# Designing a nanobody against a cyanobacterial peptidase A2 domain

A lone histidine sits on a beta strand of this target, among hydrophobic, polar and charged neighbors. The protein is a peptidase A2 domain-containing protein from Leptolyngbyaceae, and the binder is a nanobody, numbered sequentially rather than by an antibody scheme. All structures and binding effects here are model predictions, and experiments might show something different.

Target sequence: MSSKSIYRLQRYGTLFILRAVVMGETEDSRVLRLLVDTGSSFTVLSATILREIGCQADLSTRKISIMAAGGMIQAPTLQVPSFHCLGQQVENFRAIALDLPFNPLVNGLLGVDFLDRCGAVIDIKKSEIRVQPE

Starting nanobody: QVQLQESGGGLVQAGGSLRLSCAASGRRFGIHTMGWYRQAPGKERELVATIDLAGYTKYADSVRGRFTIARDNAKNTVYLQMNSLNPEDTAVYYCNALRKVLSSGRTYDYWGQGTQVTVSS

Computed backbone of the complex, before any changes:
Amino acid sequence: MSSKSIYRLQRYGTLFILRAVVMGETEDSRVLRLLVDTGSSFTVLSATILREIGCQADLSTRKISIMAAGGMIQAPTLQVPSFHCLGQQVENFRAIALDLPFNPLVNGLLGVDFLDRCGAVIDIKKSEIRVQPE
Amino acid sequence: QVQLQESGGGLVQAGGSLRLSCAASGRRFGIHTMGWYRQAPGKERELVATIDLAGYTKYADSVRGRFTIARDNAKNTVYLQMNSLNPEDTAVYYCNALRKVLSSGRTYDYWGQGTQVTVSS
């Protein structure tokens, strides 16, 4: 069995955090700390960081309804030219662009949309995530 | 085309340290993993360490705890800090980069020309 796709998660109490990278059209890149969040259907990336690589909302930007702590909200989605996470590099990755000011340790959430794509298995006891090679 | 240039090799006494550098130039978009391999005389080339774009690392068991790989994405450069060197670490060290072409999914390997590390007892 190939085990090259095991990633150690950074643990803060009961939170699991990993690193991902977003890249813009001009090879500008930023590292993101993402909370592994099986309670989120969608991956959420810092709007501030996305703007730094040239990805920002305008009036034509597609929005979707999501359930937040205070009820349903409309949140913009943006296509990111390249998203590297868990050993996979995904072109034109669509994510929700929101800042999460109540959690200064993270720049977003890694949601089920991405976890399902890579066949992720989360090992809570070992603080690890195993993914399928694409 | 990706060109890899190693530096930092040399002669060192056992117990000493060296830091290898490898700078990537040319077409660098899509490089997701960089690393170091080594080959001693009469032996097969073996993995030493790799680091991916997000900073995740892998190490050969023989170097774990003594060697540290680091990556500077802004400079497209990878470093190998080698501490507590012993004569068994003597080898030519090769920089490696894996480039994935996003549109086709194809993966290409690129290799440097190597830098000699010699550890005297």
């Amino acid at each position: 069995m190939s085990s090259k796709s095991i990633y150690r998660l950074q643990r803060y109490g009961t939170l699991f955090i990993l690193r991902a990278v977003v890249m813009g059209e001009t090879e500008d890149s930023r590292v993101l700390r993402l909370l592994v969040d099986t309670g989120s259907s969608f991956t959420v990336l810092s709007a501030t960081i996305l703007r730094e690589i040239g990805c920002q909302a305008d009036l034509s930007t597609r929005k979707i309804s999501i359930m937040a702590a205070g009820g349903m909200i409309q949140a913009p989605t943006l296509q990111v030219p390249s998203f590297h996470c868990l050993g996979q590099q995904v072109e034109n990755f669509r994510a929700i662009a929101l800042d999460l000011p109540f959690n200064p340790l993270v720049n977003g959430l890694l949601g089920v949309d991405f976890l399902d794509r890579c066949g992720a298995v989360i090992d809570i006891k070992k603080s690890e995530i195993r993914v399928q090679p694409e | 085309q990706v060109q890899l240039q190693e530096s930092g090799g040399g002669l060192v006494q056992a117990g000493g340290s060296l830091r290898l550098s490898c700078a990537a130039s040319g077409r660098r978009f899509g490089i997701h993993t960089m690393g170091w391999y080594r080959q001693a005389p009469g032996k097969e080339r073996e993995l030493v360490a790799t680091i991916d774009l997000a900073g995740y690392t892998k190490y050969a068991d023989s170097v774990r705890g003594r060697f540290t790989i680091a990556r500077d994405n802004a400079k497209n450069t990878v470093y190998l800090q080698m501490n507590s060197l012993n004569p068994e670490d003597t080898a030519v060290y090769y920089c490696n980069a894996l480039r994935k072409v996003l549109s086709s999914g194809r993966t290409y390997d690129y290799w440097g020309q190597g830098t000699q590390v010699t550890v005297s007892s």

The nanobody begins with all three binding loops in contact: CDR1 near the target's Met23, Glu27 and His84, CDR2 across Tyr7, Arg19, Val21 and His84, and CDR3 against Gln89 and Glu91. Each design is made from the baseline, the best sequence so far, and compared with it. Replacements always refer to the binder.

## Design 1: L53I and Y56F

In CDR2, Leu53 rests on the target's Val21 and His84, while Tyr56 lies against Tyr7 and Arg19 and hydrogen-bonds to the Arg19 backbone. The predicted verdict on L53I with Y56F is a greatly impaired binder, with no reliable placement on the target. Phenylalanine lacks the hydroxyl for that bond and isoleucine branches closer to the backbone, so either could be responsible. The baseline stays.

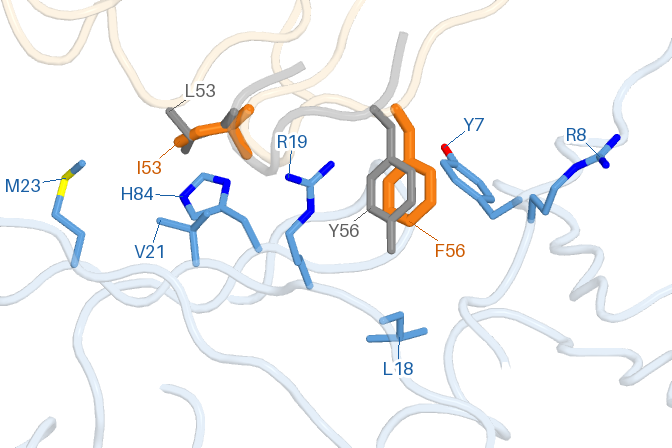
L53I and Y56F near target Tyr7, Arg19, Val21 and His84, with old side chains in gray, new ones in orange and target residues in blue. These views use one predicted model apiece and draw its polar contacts as dashes; only those that persist from model to model count as bonds in the text.

## Design 2: R28T and H32S

In CDR1, Arg28 has no lasting target contact, and His32 leans on the target's His84. The model says R28T with H32S leaves binding about the same. Thr28 stays free, and Ser32 only grazes target His84 and Gln89, suggesting that the histidine pairing contributes little. Neither replacement is kept.

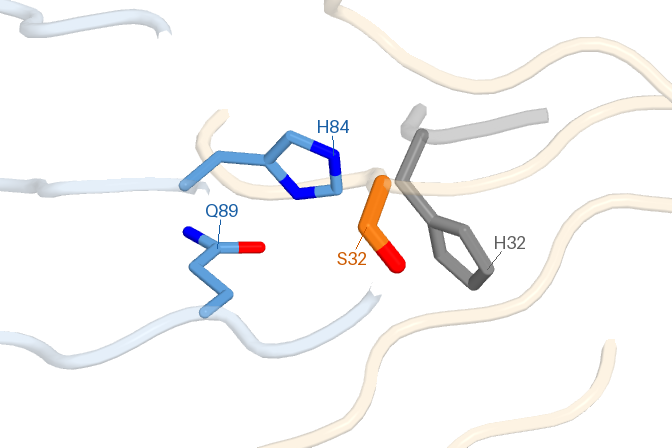
H32S beside target His84 and Gln89.

## Design 3: D52N and K58Y

Asp52 of CDR2 brushes the target's Tyr7 and His84, and Lys58 makes no consistent contact. In the prediction, D52N with K58Y appears to impair binding severely, and no dependable complex forms. Such sparse contacts do not explain the loss, and both replacements are dropped.

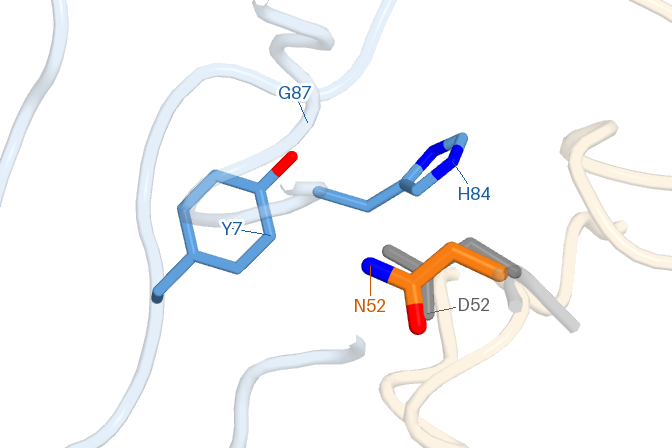
D52N near target Tyr7, His84 and Gly87.

## Design 4: Y56E

Here only Tyr56 changes, the residue lying on target Tyr7 and Arg19. With Y56E, the nanobody is expected to bind much less strongly, and the model cannot place it with confidence. Glutamate might seem a natural partner for arginine, but charge probably cannot substitute for a broad ring and a hydroxyl that reaches the backbone. Tyr56 stays.

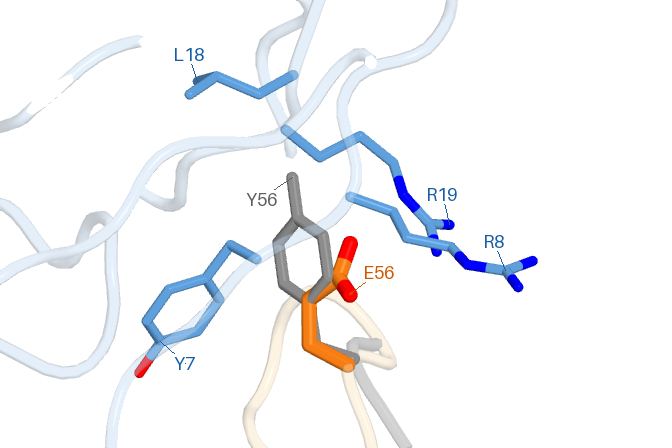
Y56E beside target Tyr7, Arg8, Leu18 and Arg19.

## Design 5: F29Y and A54N

Phe29 of CDR1 contacts the target's Met23 and Glu27. Ala54 of CDR2 sits against target Arg19 and hydrogen-bonds to it through its own backbone. For F29Y with A54N, the computed verdict is a much poorer binder with no settled position. Both replacements add size and polarity, and either might crowd its site. Neither is kept.

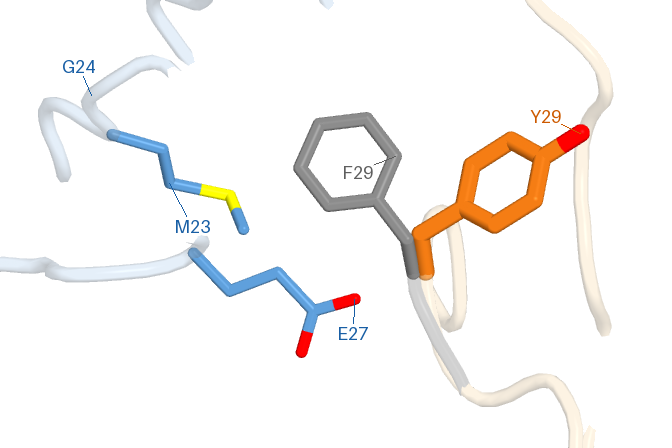
F29Y, laid onto the baseline pose, near target Met23, Gly24 and Glu27.

## Design 6: A54Y and Y56M

Ala54 and Tyr56 both touch and hydrogen-bond to the target's Arg19. The model says A54Y with Y56M greatly weakens the interface, leaving no trustworthy pose. Position 54 may lack room for a ring, while methionine gives up both ring and hydroxyl at 56. The baseline is unchanged.

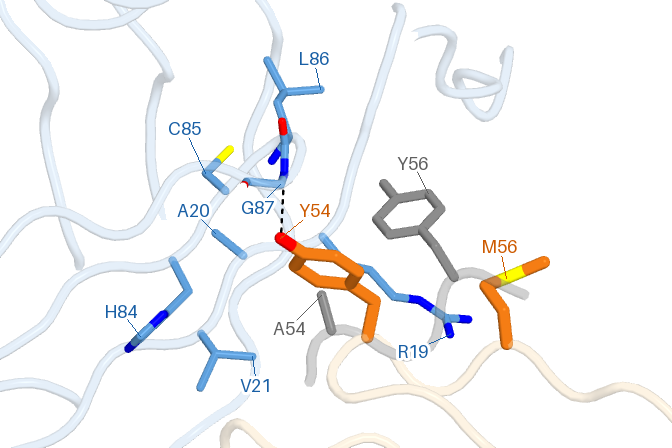
A54Y and Y56M near target Arg19, Val21 and His84.

## Design 7: K100R and V101L

In CDR3, Lys100 skims the target's Glu134, and Val101 has no regular partner. K100R with V101L appears to improve predicted binding, and this becomes the baseline.

The pose shifts. Arg100 touches target Glu134 and makes a backbone-to-backbone hydrogen bond with Gln89, while Leu101 lies against Gln89 and Glu91. The binder's Arg99 gains a salt bridge to Glu91, Leu102 moves its packing from Gln89 to Gln88, and Ile31 meets Met23 as Phe29 releases Met23 and Glu27. A closer fit of CDR3 along the target strand probably helps, though neither replacement can be credited alone.

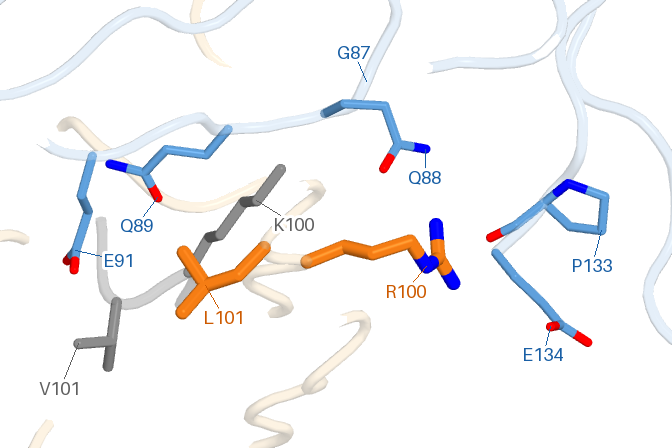
K100R and V101L, with the two binders overlaid, near target Gln88, Gln89, Glu91 and Glu134.

## Design 8: S103N

Ser103, further along CDR3, has no stable contact. With S103N, the nanobody is predicted to bind more strongly. Asn103 rests on the target's Val90 and hydrogen-bonds to the Glu91 backbone. The longer amide side chain likely reaches a partner that serine cannot, and it joins the baseline.

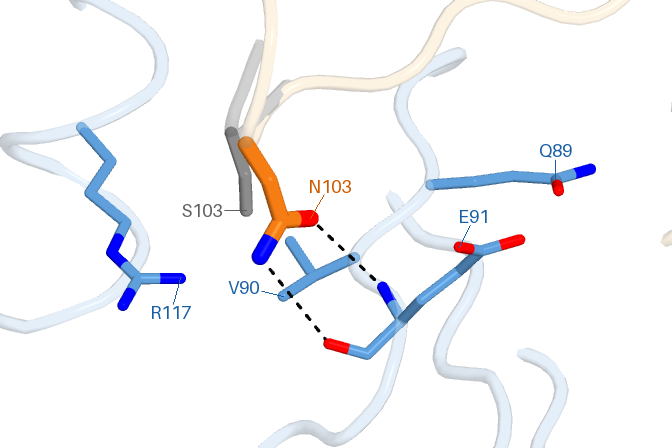
S103N beside target Gln89, Val90, Glu91 and Arg117.

## Design 9: D52N

Asp52 now lightly touches the target's Tyr7, His84 and Gly87. The predicted verdict on D52N alone is a severely impaired binder with no credible pose, so this replacement could also account for design 3. The contacts offer little explanation. Perhaps the carboxylate holds CDR2 in shape, a job the neutral amide may do poorly. Asp52 stays.

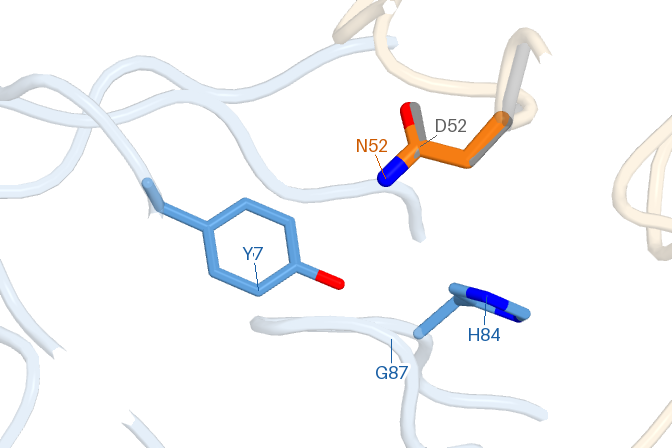
D52N near target Tyr7, His84 and Gly87.

## Design 10: R100K

Arg100 bonds to the target's Gln89, backbone to backbone. The model says that restoring lysine with R100K leaves binding essentially intact. Lys100 lies against target Glu134, and the backbone bond is no longer evident. Either long, positive side chain seems acceptable, hinting that V101L mattered more in design 7. The baseline keeps arginine.

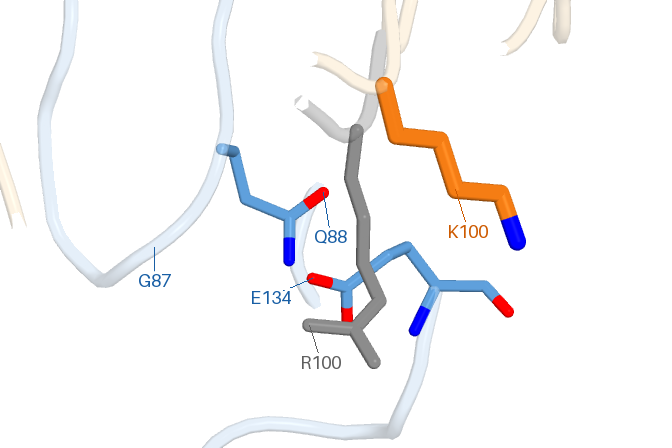
R100K near target Gly87, Gln88 and Glu134.

## Design 11: A54W

Ala54 still nestles against the target's Arg19, held by its backbone hydrogen bond. A54W appears to cripple predicted binding, and no convincing complex emerges. Tryptophan probably holds the loop too far from the strand, and crowding would also fit the asparagine and tyrosine designs. Alanine stays.

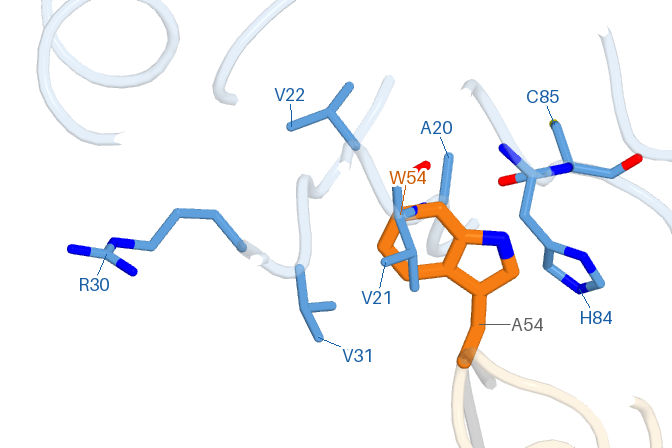
A54W, laid onto the baseline pose, near target Ala20, Val21, Val31 and His84.

## Design 12: I31L and A54G

Ile31 of CDR1 touches the target's Met23 and bonds through its backbone to Gln89, and Ala54 sits on Arg19. With I31L and A54G, the nanobody is expected to bind less strongly.

Leu31 keeps its contacts and adds packing on Gln89. Gly54 keeps the hydrogen bond to Arg19 but no longer packs there. Elsewhere, the binder's Arg27 gains a salt bridge to target Glu27, and Leu102 leaves target Phe114. Losing alanine's methyl group is a plausible cause, though it is not tested alone. Both replacements are dropped.

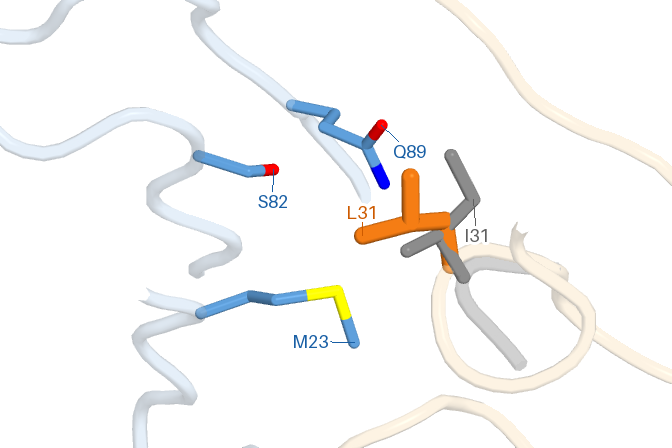
I31L beside target Met23, Ser82 and Gln89.

## Design 13: H32S and L98E

In this baseline, neither His32 of CDR1 nor Leu98 of CDR3 keeps up any target contact. The computed verdict on H32S with L98E is a greatly improved binder, and it becomes the baseline.

Ser32 only grazes the target's His84, Gly87, Gln88 and Gln89, and Glu98 makes no sustained contact. However, the binder's Arg28 now forms a salt bridge with target Glu25, hydrogen-bonds to its backbone and lies against Glu27. Ile31 lets go of target Met23, and Arg99 of Gln89. The benefit seems indirect, perhaps a resettling of the loops. H32S made little difference in design 2, but that design had another baseline and also removed Arg28, so the credit remains shared.

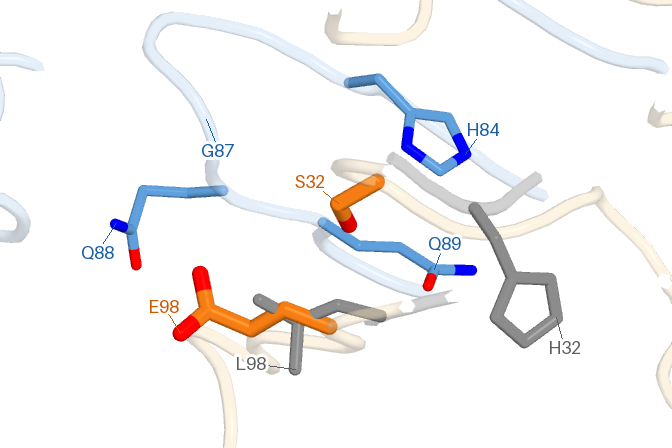
H32S and L98E, with target His84, Gly87, Gln88 and Gln89.

## Design 14: Y56F

Tyr56 retains its packing on target Tyr7 and Arg19 and its bond to the Arg19 backbone. The model says Y56F weakens the interface. Phe56 holds on to Tyr7 but loses both interactions with Arg19, suggesting that the hydroxyl anchors the ring there. Tyrosine stays.

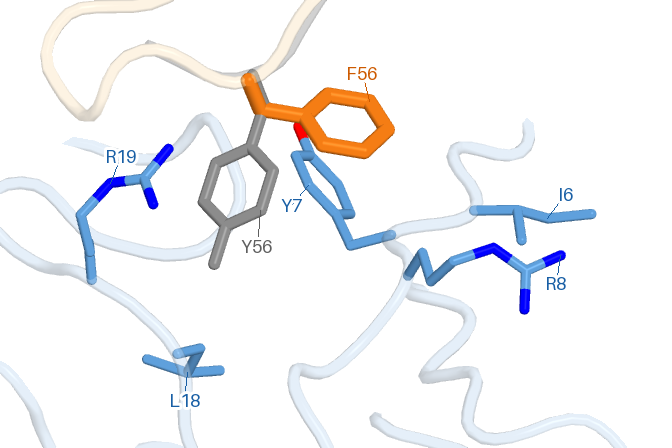
Y56F beside target Tyr7, Leu18 and Arg19.

## Design 15: L101P and L102F

Leu101 lies on the target's Gln89. Leu102 bonds to the Gln89 backbone and packs among Gln88, Val90 and the helical residues Phe114, Arg117 and Cys118. In the model, L101P with L102F appears to impair binding.

Phe102 preserves leucine's contacts, but Pro101 scarcely reaches Gln88 and Gln89. The binder's Arg99 loses its salt bridge to Glu91 and Arg28 its packing on Glu27, although Phe29 gains Glu91 and Asn103 bonds to Arg117. Proline may cover the strand poorly and distort the loop, but the larger ring could contribute too. Neither is kept.

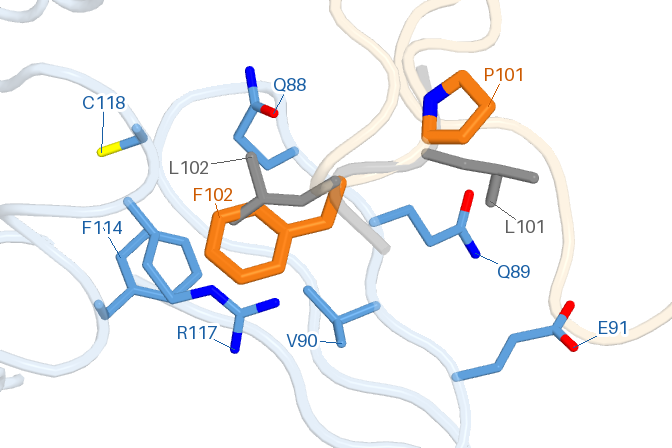
L101P and L102F near target Gln89, Val90, Phe114, Arg117 and Cys118.

## Design 16: L53F and L101G

Leu53 now rests on the target's Met23 and His84, and Leu101 on Gln89. With L53F and L101G, the nanobody is predicted to bind far less strongly. It adopts a different pose, with Phe53 against target Val21, Ser29 and Val31, and Gly101 out of contact. Added bulk in one loop, lost packing in the other, or both may displace it. The baseline stays.

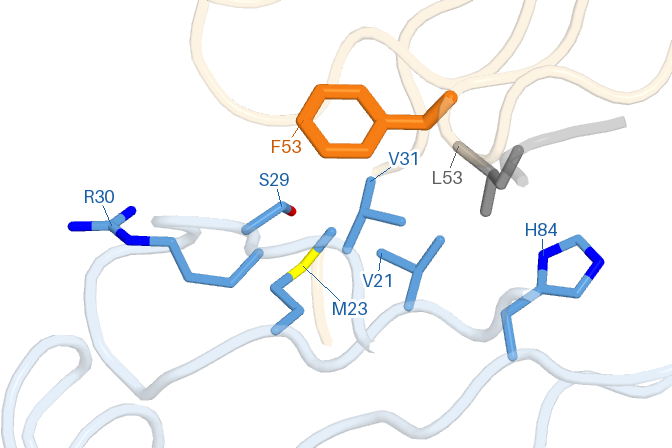
L53F near target Val21, Met23, Ser29, Val31 and His84.

## Design 17: F29I and G55K

Phe29 now packs among the target's Met23, Glu27, Pro81 and Ser82, with backbone hydrogen bonds to Glu27 and His84. Gly55 of CDR2 brushes Arg19. The predicted verdict on F29I with G55K is a much weaker binder.

Ile29 keeps only its packing on Met23 and Ser82 and its bond to Glu27, and Lys55 still just brushes Arg19. The binder's Arg28 gives up target Glu25 to Arg27 and gains a backbone bond to Glu27, while Ser32 settles on His84. Isoleucine may underfill the site, and lysine may strain the CDR2 turn or repel Arg19. Both are dropped.

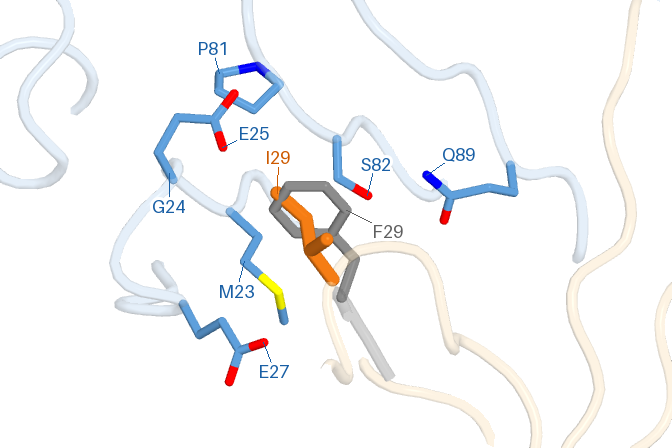
F29I near target Met23, Glu27, Pro81 and Ser82.

## What this target wants from a binder

The best sequence is design 13, which carries H32S, L98E, K100R, V101L and S103N. It has a confidently modelled interface and is predicted to bind far better than the starting nanobody.

Final nanobody: QVQLQESGGGLVQAGGSLRLSCAASGRRFGISTMGWYRQAPGKERELVATIDLAGYTKYADSVRGRFTIARDNAKNTVYLQMNSLNPEDTAVYYCNAERRLLNSGRTYDYWGQGTQVTVSS

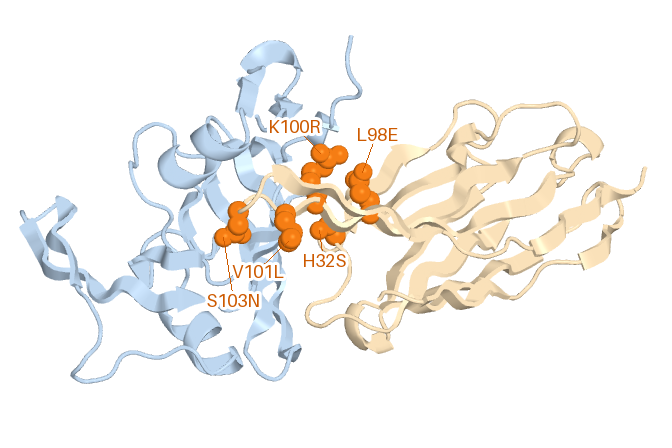
The final complex, with the target in pale blue, the binder in pale orange and side chains that differ from the start as orange spheres.

The predictions favor leaving CDR2 as it is around the target's Tyr7, Arg19 and His84: aspartate at 52, leucine at 53, a small alanine at 54 and tyrosine, hydroxyl included, at 56. In CDR1, they favor Arg28 facing the acidic Glu25 and Glu27, and Phe29 between Met23 and Pro81.

In CDR3, they favor a loop running along the target's Gln88 to Glu91. Arg99 supplies a salt bridge, position 100 takes arginine or lysine, Leu101 covers Gln89, Leu102 fills the hydrophobic patch by Val90 and Phe114, and Asn103 bonds to the backbone. Ser32 and Glu98 are favored as a pair, despite little direct contact.

The clearest things to avoid, by these predictions, are neutralizing Asp52, adding bulk at 54 and replacing Tyr56. Changes at 29, 53 and 55, and proline or glycine at 101, also look unfavorable, though each is seen only alongside another replacement.